Q: A tryptophan in a target loop lies against the binder's second helix, beside a largely hydrophobic, helical site. The target is an AcrR family transcriptional regulator from Clostridiaceae, and the binder is a 68-residue minibinder.

Target: MKQKTNRIAEQSKKWLVQALLDLMREKPYSSISVKEIADRAQLSRRTFYRNFKIKEDLLSEYFNYLFEDYTESLKELTVLSINDVLITYFEFWNKHINELKLLKQNHLFYLIMEQANSFIPNINKFENVKWHDYDNHTEEEYIGLYSIGGLWNVLSNWIDRTDRQSPQEMAQIIIKAFRNFSKSI

Starting binder: GDDDDDLDEVDEEFSKEAKKLLKEIEKLLKKLDKNSKQRSKERRKLAFAGFFILSGVAVYYLLMLSLQ

The two are predicted to dock like this:
């Protein structure tokens, strides 16, 4: 039955991804071999190559697991205010903060945004999404990229702090910062 | 005050557009399950892109407020 075989393959992928993350806590990503990853996962190299071609494919699979967890965050949104969306943003990434720090230490943090940016045009292709005016989509596209990139850069700084504000505090700080900026004009 | 009224107005417009976006994302996810026997990877990519866009729209509305 394909469903049972698919579940076994998905479980092996999860163990290999976790093995990579565990090894990255011990030594630099660049020094980690496929053999070490398979051994740590208590799987064969054959099992690794059945699922992946190269070590970097595990990073892409990990990012897909982050994306899957995101679906659960969408189910939890019951009130759609700017404040609630910003809280949800910082809560989601805070949930994964140790892994984000690990990626940052290995100079891999930028890959999350690169993969996210590759998906953004796909939303526009599914039609009926009215966030962008079709006649002015270029300007709205760049404003969207600016806004997403800016928020990501704030996140990048926030995760490095030793005494981080809560997600709730971060949302209020961002809102207040924009309101204070308006006053200075 | 006037500052609270401006944010409330921006919040109302944001909420309206955010609901449309989330509804459209859910429709696209259901369409993928129904029509394609699509791999879970494509569903995960779409959900992630949707959340990034939603977060960006929130910042965009804050930027509009700051420039008034």
């Amino acid at each position: 039955m394909k469903q049972k075989t698919n579940r076994i393959a998905e479980q092996s992928k999860k163990w290999l991804v976790q093995a990579l993350l565990d090894l990255m806590r011990e030594k630099p990503y660049s020094s980690i071999s496929v053999k070490e990853i398979a051994d740590r996962a208590q799987l064969s190299r054959r099992t690794f190559y059945r699922n992946f071609k190269i070590k970097e494919d595990l990073l892409s699979e990990y990012f897909n697991y982050l994306f899957e967890d995101y679906t659960e965050s969408l189910k939890e949104l019951t009130v759609l205010s700017i404040n609630d969306v910003l809280i949800t943003y910082f809560e989601f990434w805070n949930k994964h903060i140790n892994e984000l720090k690990l990626l940052k230490q290995n100079h891999l943090f930028y890959l999350i945004m690169e993969q996210a940016n590759s998906f953004i045009p796909n939303i526009n292709k599914f039609e009926n999404v009215k966030w962008h005016d079709y006649d002015n989509h270029t300007e709205e596209e760049y404003i969207g990229l600016y806004s997403i990139g800016g928020l990501w850069n704030v996140l990048s700084n926030w995760i490095d702090r030793t005494d981080r504000q809560s997600p709730q505090e971060m949302a209020q700080i961002i809102i207040k910062a924009f309101r204070n900026f308006s006053k200075s004009i | 005050g006037d500052d609270d009224d401006d944010l409330d107005e921006v919040d109302e417009e944001f909420s309206k557009e955010a609901k449309k976006l989330l509804k459209e994302i859910e429709k696209l996810l259901k369409k993928l399950d129904k029509n394609s026997k699509q791999r879970s990877k494509e569903r995960r990519k779409l959900a992630f892109a949707g959340f990034f866009i939603l977060s960006g729209v929130a910042v965009y509305y804050l930027l509009m407020l700051s420039l008034q």

How are the variants judged?

A: Each is compared with the current lead, initially the starting binder. Every structure and binding outcome here is computed, and none is measured. Mutations are always in the binder, and the residues they contact are the target's.

Q: Asp11 touches Ser81 and hydrogen-bonds to the Ile82 backbone, Leu63 rests on Tyr146 and Phe178, and Leu67 grazes Phe181. What do p.Asp11Ser, p.Leu63Phe and p.Leu67Glu do to the interaction?

A: They loosen it in the prediction. No reliable pose emerges to show new contacts, but serine may be too short to keep the hydrogen bond.

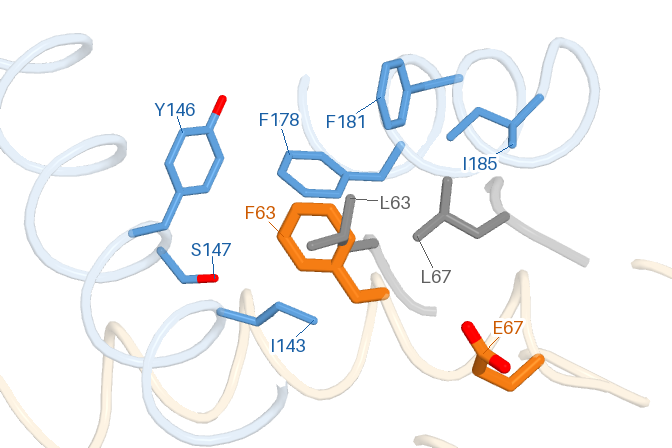
Here p.Leu63Phe and p.Leu67Glu appear with old side chains gray, new ones orange, and target residues, including Tyr146, Phe178 and Phe181, blue. Each close-up shows one of several predicted models, with close polar atoms joined by dashes; the text goes by what most predictions agree on, which may be fewer bonds.

Q: Ala49 lies against Phe119 and Ile123. True or false: p.Ala49Ile, with p.Asp11Pro at that hydrogen-bonding aspartate, weakens binding.

A: True, predicted binding is weaker, and the pose is uncertain. Proline cannot make aspartate's hydrogen bond and may distort the first helix, while isoleucine could crowd its neighbours.

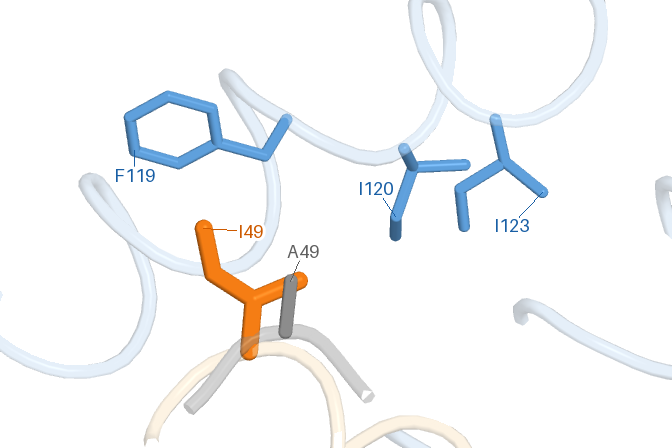
The p.Ala49Ile site with target Phe119, Ile120 and Ile123.

Q: Ser66 touches Phe178 and makes a backbone hydrogen bond to Ser182, which Gln68 brushes. Would p.Ser66Ala and p.Gln68Ser make a poorer binder?

A: No, it is predicted to be about as good, and the current lead stays. Ala66 keeps Phe178 without the hydrogen bond, and Ser68 has no stable contact, suggesting that neither polar side chain contributes much.

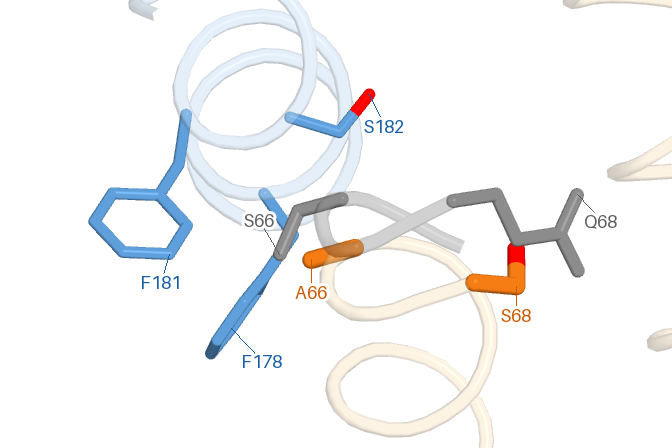
Mutations p.Ser66Ala and p.Gln68Ser with target Phe178, Phe181 and Ser182.

Q: Ser15 hydrogen-bonds to the Leu80 backbone, and Ile25 has no steady partner. Ala47 skims Phe67, Tyr70 and Thr71, as Gly56 does Ser147 and Ile148. Should p.Ser15Ala, p.Ile25Tyr, p.Ala47Ile and p.Gly56Ala keep, gain or lose binding?

A: A gain is expected, and this becomes the current lead. Ala15 meets Leu80, Ile47 meets Phe67, and Ala56 meets Ile148, while Tyr25 touches Phe126 and hydrogen-bonds to Thr71. Fuller hydrophobic packing and helix-favoring alanines probably help, though no single mutation can be credited.

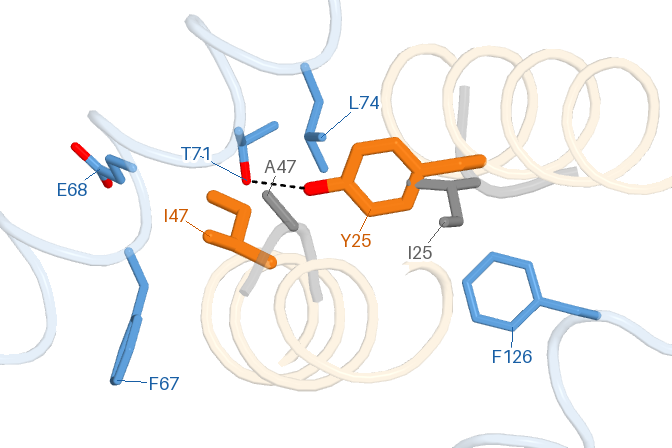
Mutations p.Ala47Ile and p.Ile25Tyr with target Phe67, Thr71 and Phe126.

Q: Glu42 forms a salt bridge with Lys125, and Phe51 sits among Phe67, Tyr70, Phe92 and Trp93. How does a variant with p.Glu42Arg and p.Phe51Tyr compare?

A: It is predicted to bind more weakly, with no dependable pose. Reversing the charge probably breaks the bridge, and the aromatic pocket may not accommodate a hydroxyl.

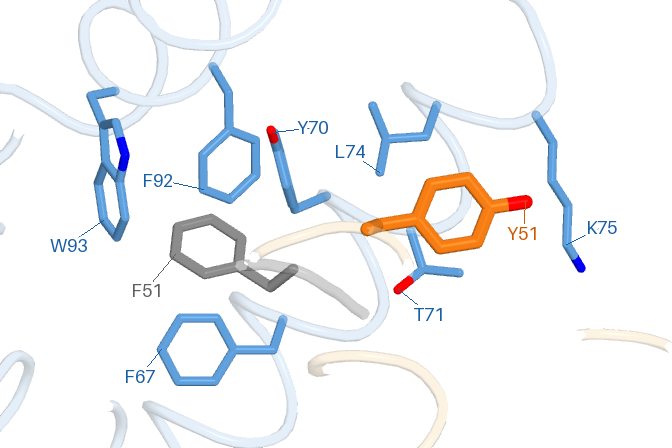
The p.Phe51Tyr site, overlaid on the earlier pose, with target Phe67, Tyr70, Phe92 and Trp93.

Q: Asp11 still holds the Ile82 backbone, Lys45 leans on Phe119, and Val57 on the loop tryptophan, Trp131. What do p.Asp11Tyr, p.Lys45Arg and p.Val57Phe do?

A: They loosen the modelled interaction and leave the pose unresolved. Losing aspartate's hydrogen bond is again a possible cause, as is added bulk.

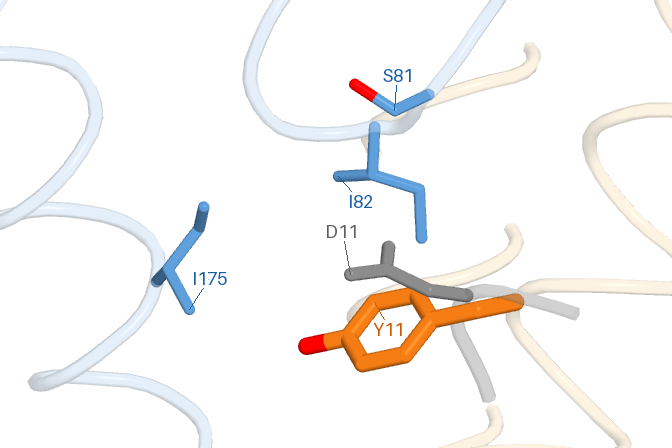
The p.Asp11Tyr site with target Ser81, Ile82 and Ile175.

Q: Asp4 forms a salt bridge with Arg179, and Leu54 touches Val85. True or false: p.Asp4Glu with p.Leu54Asn binds less tightly.

A: True, far less tightly by prediction, with no trustworthy pose. Glutamate preserves the charge, so the likelier cause is polar asparagine facing a hydrophobic patch.

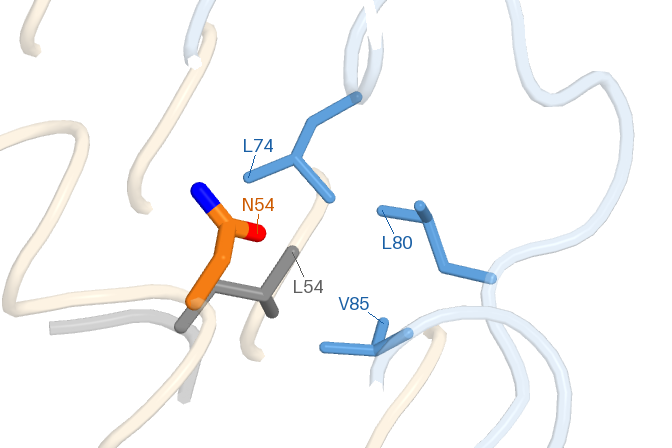
The p.Leu54Asn site with target Leu74, Leu80 and Val85.

Q: Tyr60 contacts Trp131, His132 and Ile143. Suppose p.Tyr60Leu comes with p.Asp11Leu beside Ile82 and p.Leu54Met beside Val85. Is the binder poorer?

A: Yes, a far poorer one is predicted, and it cannot be placed with confidence. Leucine lacks aspartate's hydrogen-bonding group, but the three effects cannot be separated.

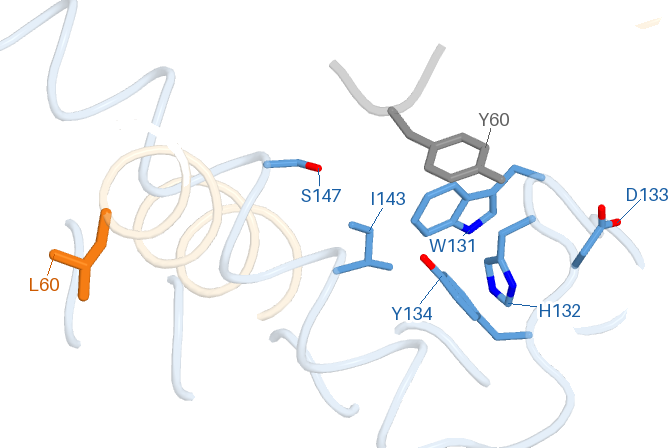
The p.Tyr60Leu site, overlaid on the earlier pose, with target Trp131, His132 and Ile143.

Q: Ala58 touches Val85, and Leu62 nestles against Ile82, Ile175 and Phe178. Is binding kept, gained or lost with p.Ala58Arg and p.Leu62Lys?

A: A large loss is expected. No convincing pose forms, plausibly because burying two positive charges against nonpolar side chains is costly.

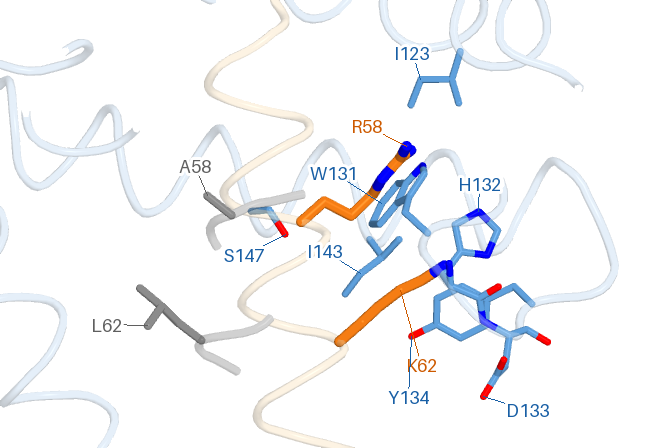
Mutations p.Leu62Lys and p.Ala58Arg, overlaid on the earlier pose, with target Trp131, His132 and Ile143.

Q: Ala18 lies on Leu80, Asp4 pairs with Arg179, and Tyr60 meets Trp131, His132 and Ile143. Describe binding with p.Asp4Ser, p.Ala18Lys and p.Tyr60Met.

A: Computed binding is much weaker, and the pose is doubtful. Serine gives up the salt bridge, and lysine may not fit where alanine does.

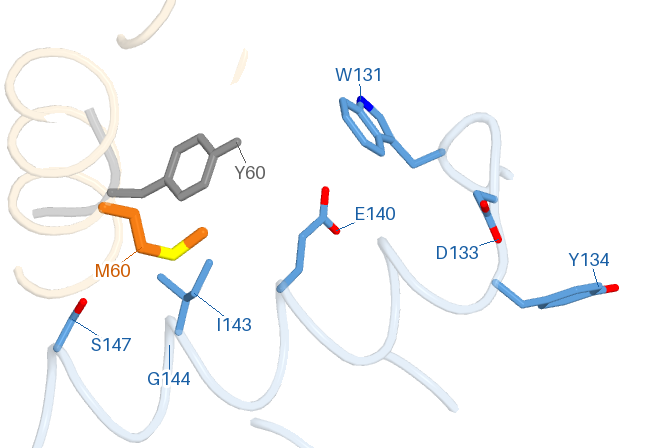
The p.Tyr60Met site with target Trp131, Tyr134 and Ile143.

Q: Leu21 touches Phe126 and Val129, while Tyr25 touches Phe126 and hydrogen-bonds to Thr71. What is the effect of p.Leu21Phe and p.Tyr25Phe?

A: The predicted interaction loosens. Without a settled pose, crowding at the target loop and the missing hydroxyl are only candidate explanations.

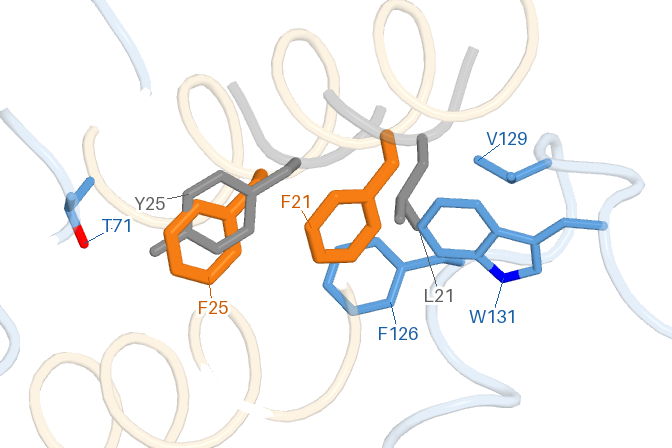
Mutations p.Leu21Phe and p.Tyr25Phe with target Thr71, Phe126 and Val129.

Q: Ala58 faces Val85, and Leu63 faces Tyr146 and Phe178. True or false: p.Ala58Phe with p.Leu63Lys weakens binding.

A: True, and the predicted drop is large, with no reliable placement. Lysine probably suits those aromatics less than leucine does, and the rigid new ring may be too big.

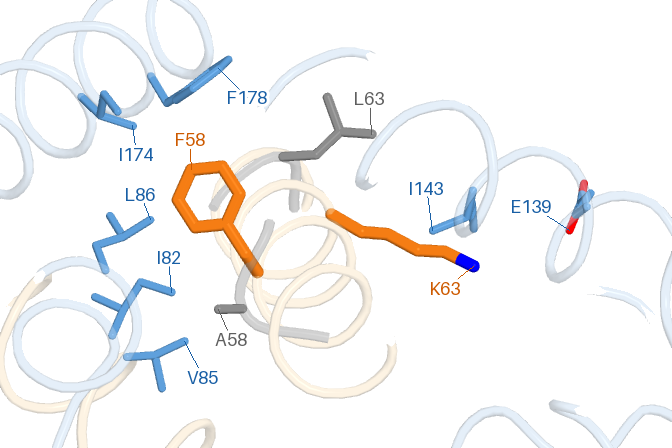
Mutations p.Ala58Phe and p.Leu63Lys with target Ile82, Val85, Ile143 and Phe178.

Q: Asp3 has a backbone hydrogen bond to Arg179 and a salt bridge with Lys183. Val57 and Tyr60 share Trp131, and Tyr60 also reaches His132 and Ile143. Would p.Asp3Ser, p.Val57Met and p.Tyr60Glu make a poorer binder?

A: No, a better one by prediction, and it becomes the current lead. Ser3 only grazes its partners, Met57 keeps Trp131, and Glu60 keeps Trp131 and Ile143. These contacts do not explain the gain, though a new hydrogen bond from binder Glu17 to the backbone of target Lys130 may contribute.

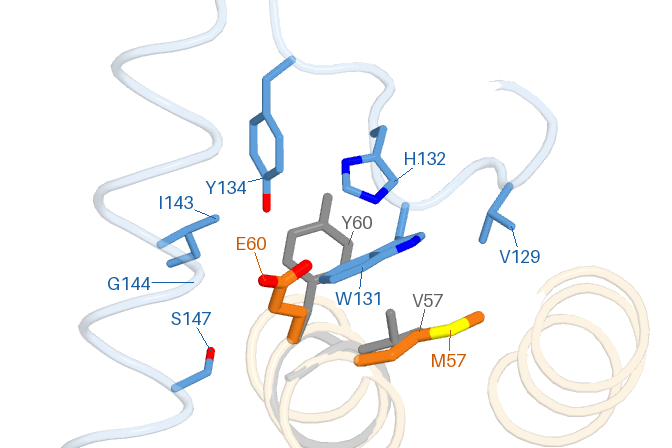
Mutations p.Tyr60Glu and p.Val57Met with target Trp131, His132 and Ile143.

Q: Leu7 touches Ile175 and Arg179, and Ala58 touches Val85. Should p.Leu7Phe and p.Ala58Leu keep, gain or lose binding?

A: They are expected to gain, and both carry forward. Phe7 keeps the same partners, while Leu58 reaches Ile82, Val85 and Leu86. Leucine may fill this hydrophobic patch without arginine's charge or phenylalanine's bulk, although none of the three appears alone.

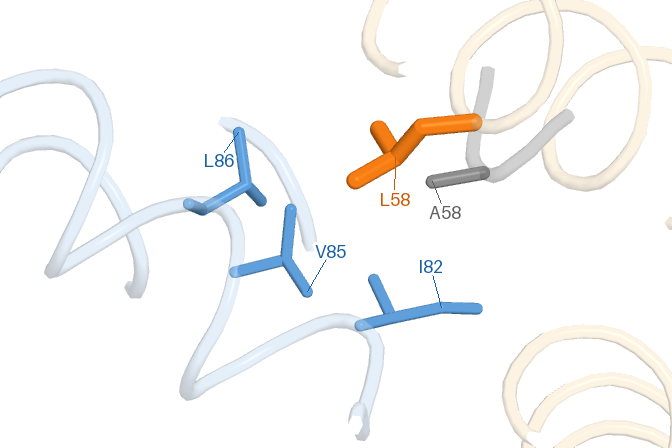
The p.Ala58Leu site with target Ile82, Val85 and Leu86.

Q: Lys19 brushes Leu80, Lys20 hydrogen-bonds to the Asn128 backbone, and Phe52 sits among Ile112, Ala116, Ile148 and Trp152. How does a variant with p.Lys19Ile, p.Lys20Asn and p.Phe52Trp bind?

A: Far more weakly than the current lead in the prediction, with no clear pose. Tryptophan may overfill the pocket, though the lysine replacements could also matter.

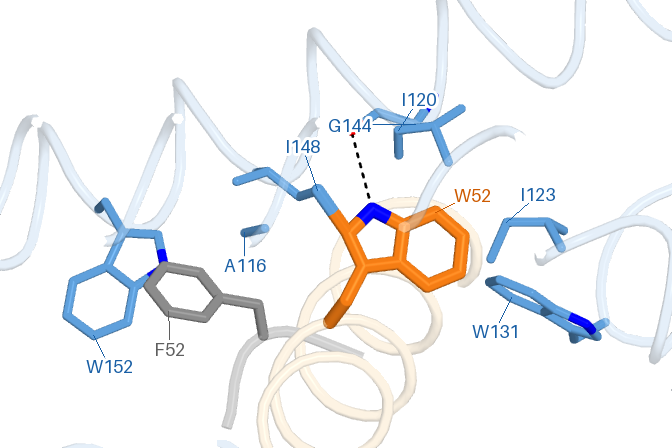
The p.Phe52Trp site with target Ala116, Ile148 and Trp152.

Q: Leu65 scarcely reaches Arg179 and Ser182, and Ser66 now touches Phe178 and Phe181. What do p.Leu65Phe and p.Ser66Ala do?

A: They tighten the modelled interaction and join the current lead. Phe65 rests against Arg179 and Ser182, and Ala66 against Phe181 and Ser182. The ring's greater reach probably helps, since the earlier variant containing p.Ser66Ala shows no gain, albeit in another background.

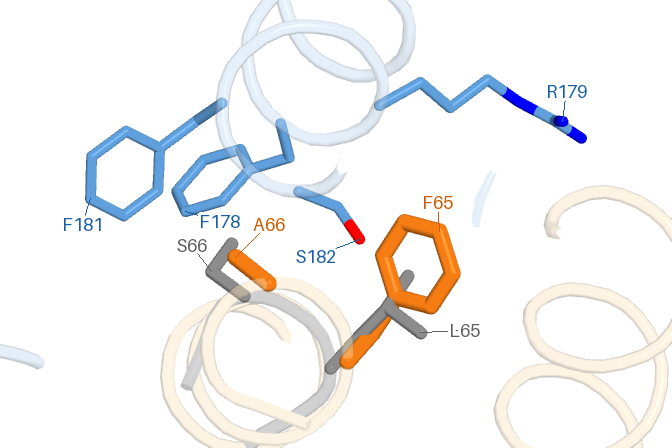
Mutations p.Ser66Ala and p.Leu65Phe with target Arg179, Phe181 and Ser182.

Q: Ser40, in the binder's loop, has no lasting contact, and Gly50 skims Phe67. True or false: p.Ser40Asp with p.Gly50Ala binds less tightly.

A: True, predicted binding falls, so neither is kept. Asp40 forms a salt bridge with Lys13 and Ala50 meets Phe126, but the pose shifts, parting binder Phe7 from Arg179 and binder Leu21 from Trp131. The added methyl or the new bridge may displace the binder at a net cost.

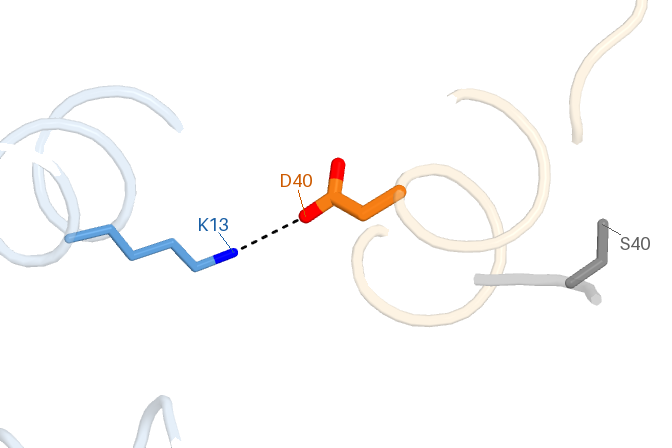
The p.Ser40Asp site with target Lys13, the old binder overlaid on the new pose.

Q: Which design is best overall?

A: The lead that adds p.Leu65Phe and p.Ser66Ala, which has a confidently modelled interface and far better predicted binding than the start. It also carries p.Asp3Ser, p.Leu7Phe, p.Ser15Ala, p.Ile25Tyr, p.Ala47Ile, p.Gly56Ala, p.Val57Met, p.Ala58Leu and p.Tyr60Glu.

Final binder: GDSDDDFDEVDEEFAKEAKKLLKEYEKLLKKLDKNSKQRSKERRKLIFAGFFILSAMLVEYLLMFALQ

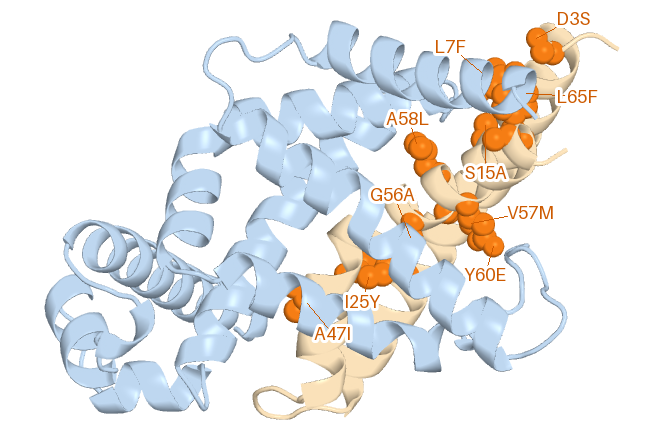
The whole final complex, with the target pale blue, the binder pale orange, and side chains that differ from the start as orange spheres.

Q: What does this target want from a binder?

A: The predictions favor a hydrophobic second helix with carefully sized side chains. Binder Phe48, Phe51 and Phe52 occupy the surface around target Phe63, Trp93 and Trp152. Binder leucines 54, 58, 62 and 63 cover the patch containing target Ile82, Val85 and Phe178. Isoleucine suits binder position 47, alanine suits 15, 18, 49 and 56, and binder Met57 meets target Trp131.

Toward the edges, they favor binder Phe7 and Phe65 against target Arg179, and binder Leu21 and Tyr25 against target Phe126 and Phe67, respectively. Acidic binder residues supply polar anchors: Asp4 to Arg179, Asp11 to the Ile82 backbone, and Glu13 and Glu17 to Lys130.

They disfavor polar or charged replacements for the second helix's interface leucines, larger rings at binder positions 51 and 52, and replacing binder Asp11. Because every variant combines mutations, each of these preferences remains an inference.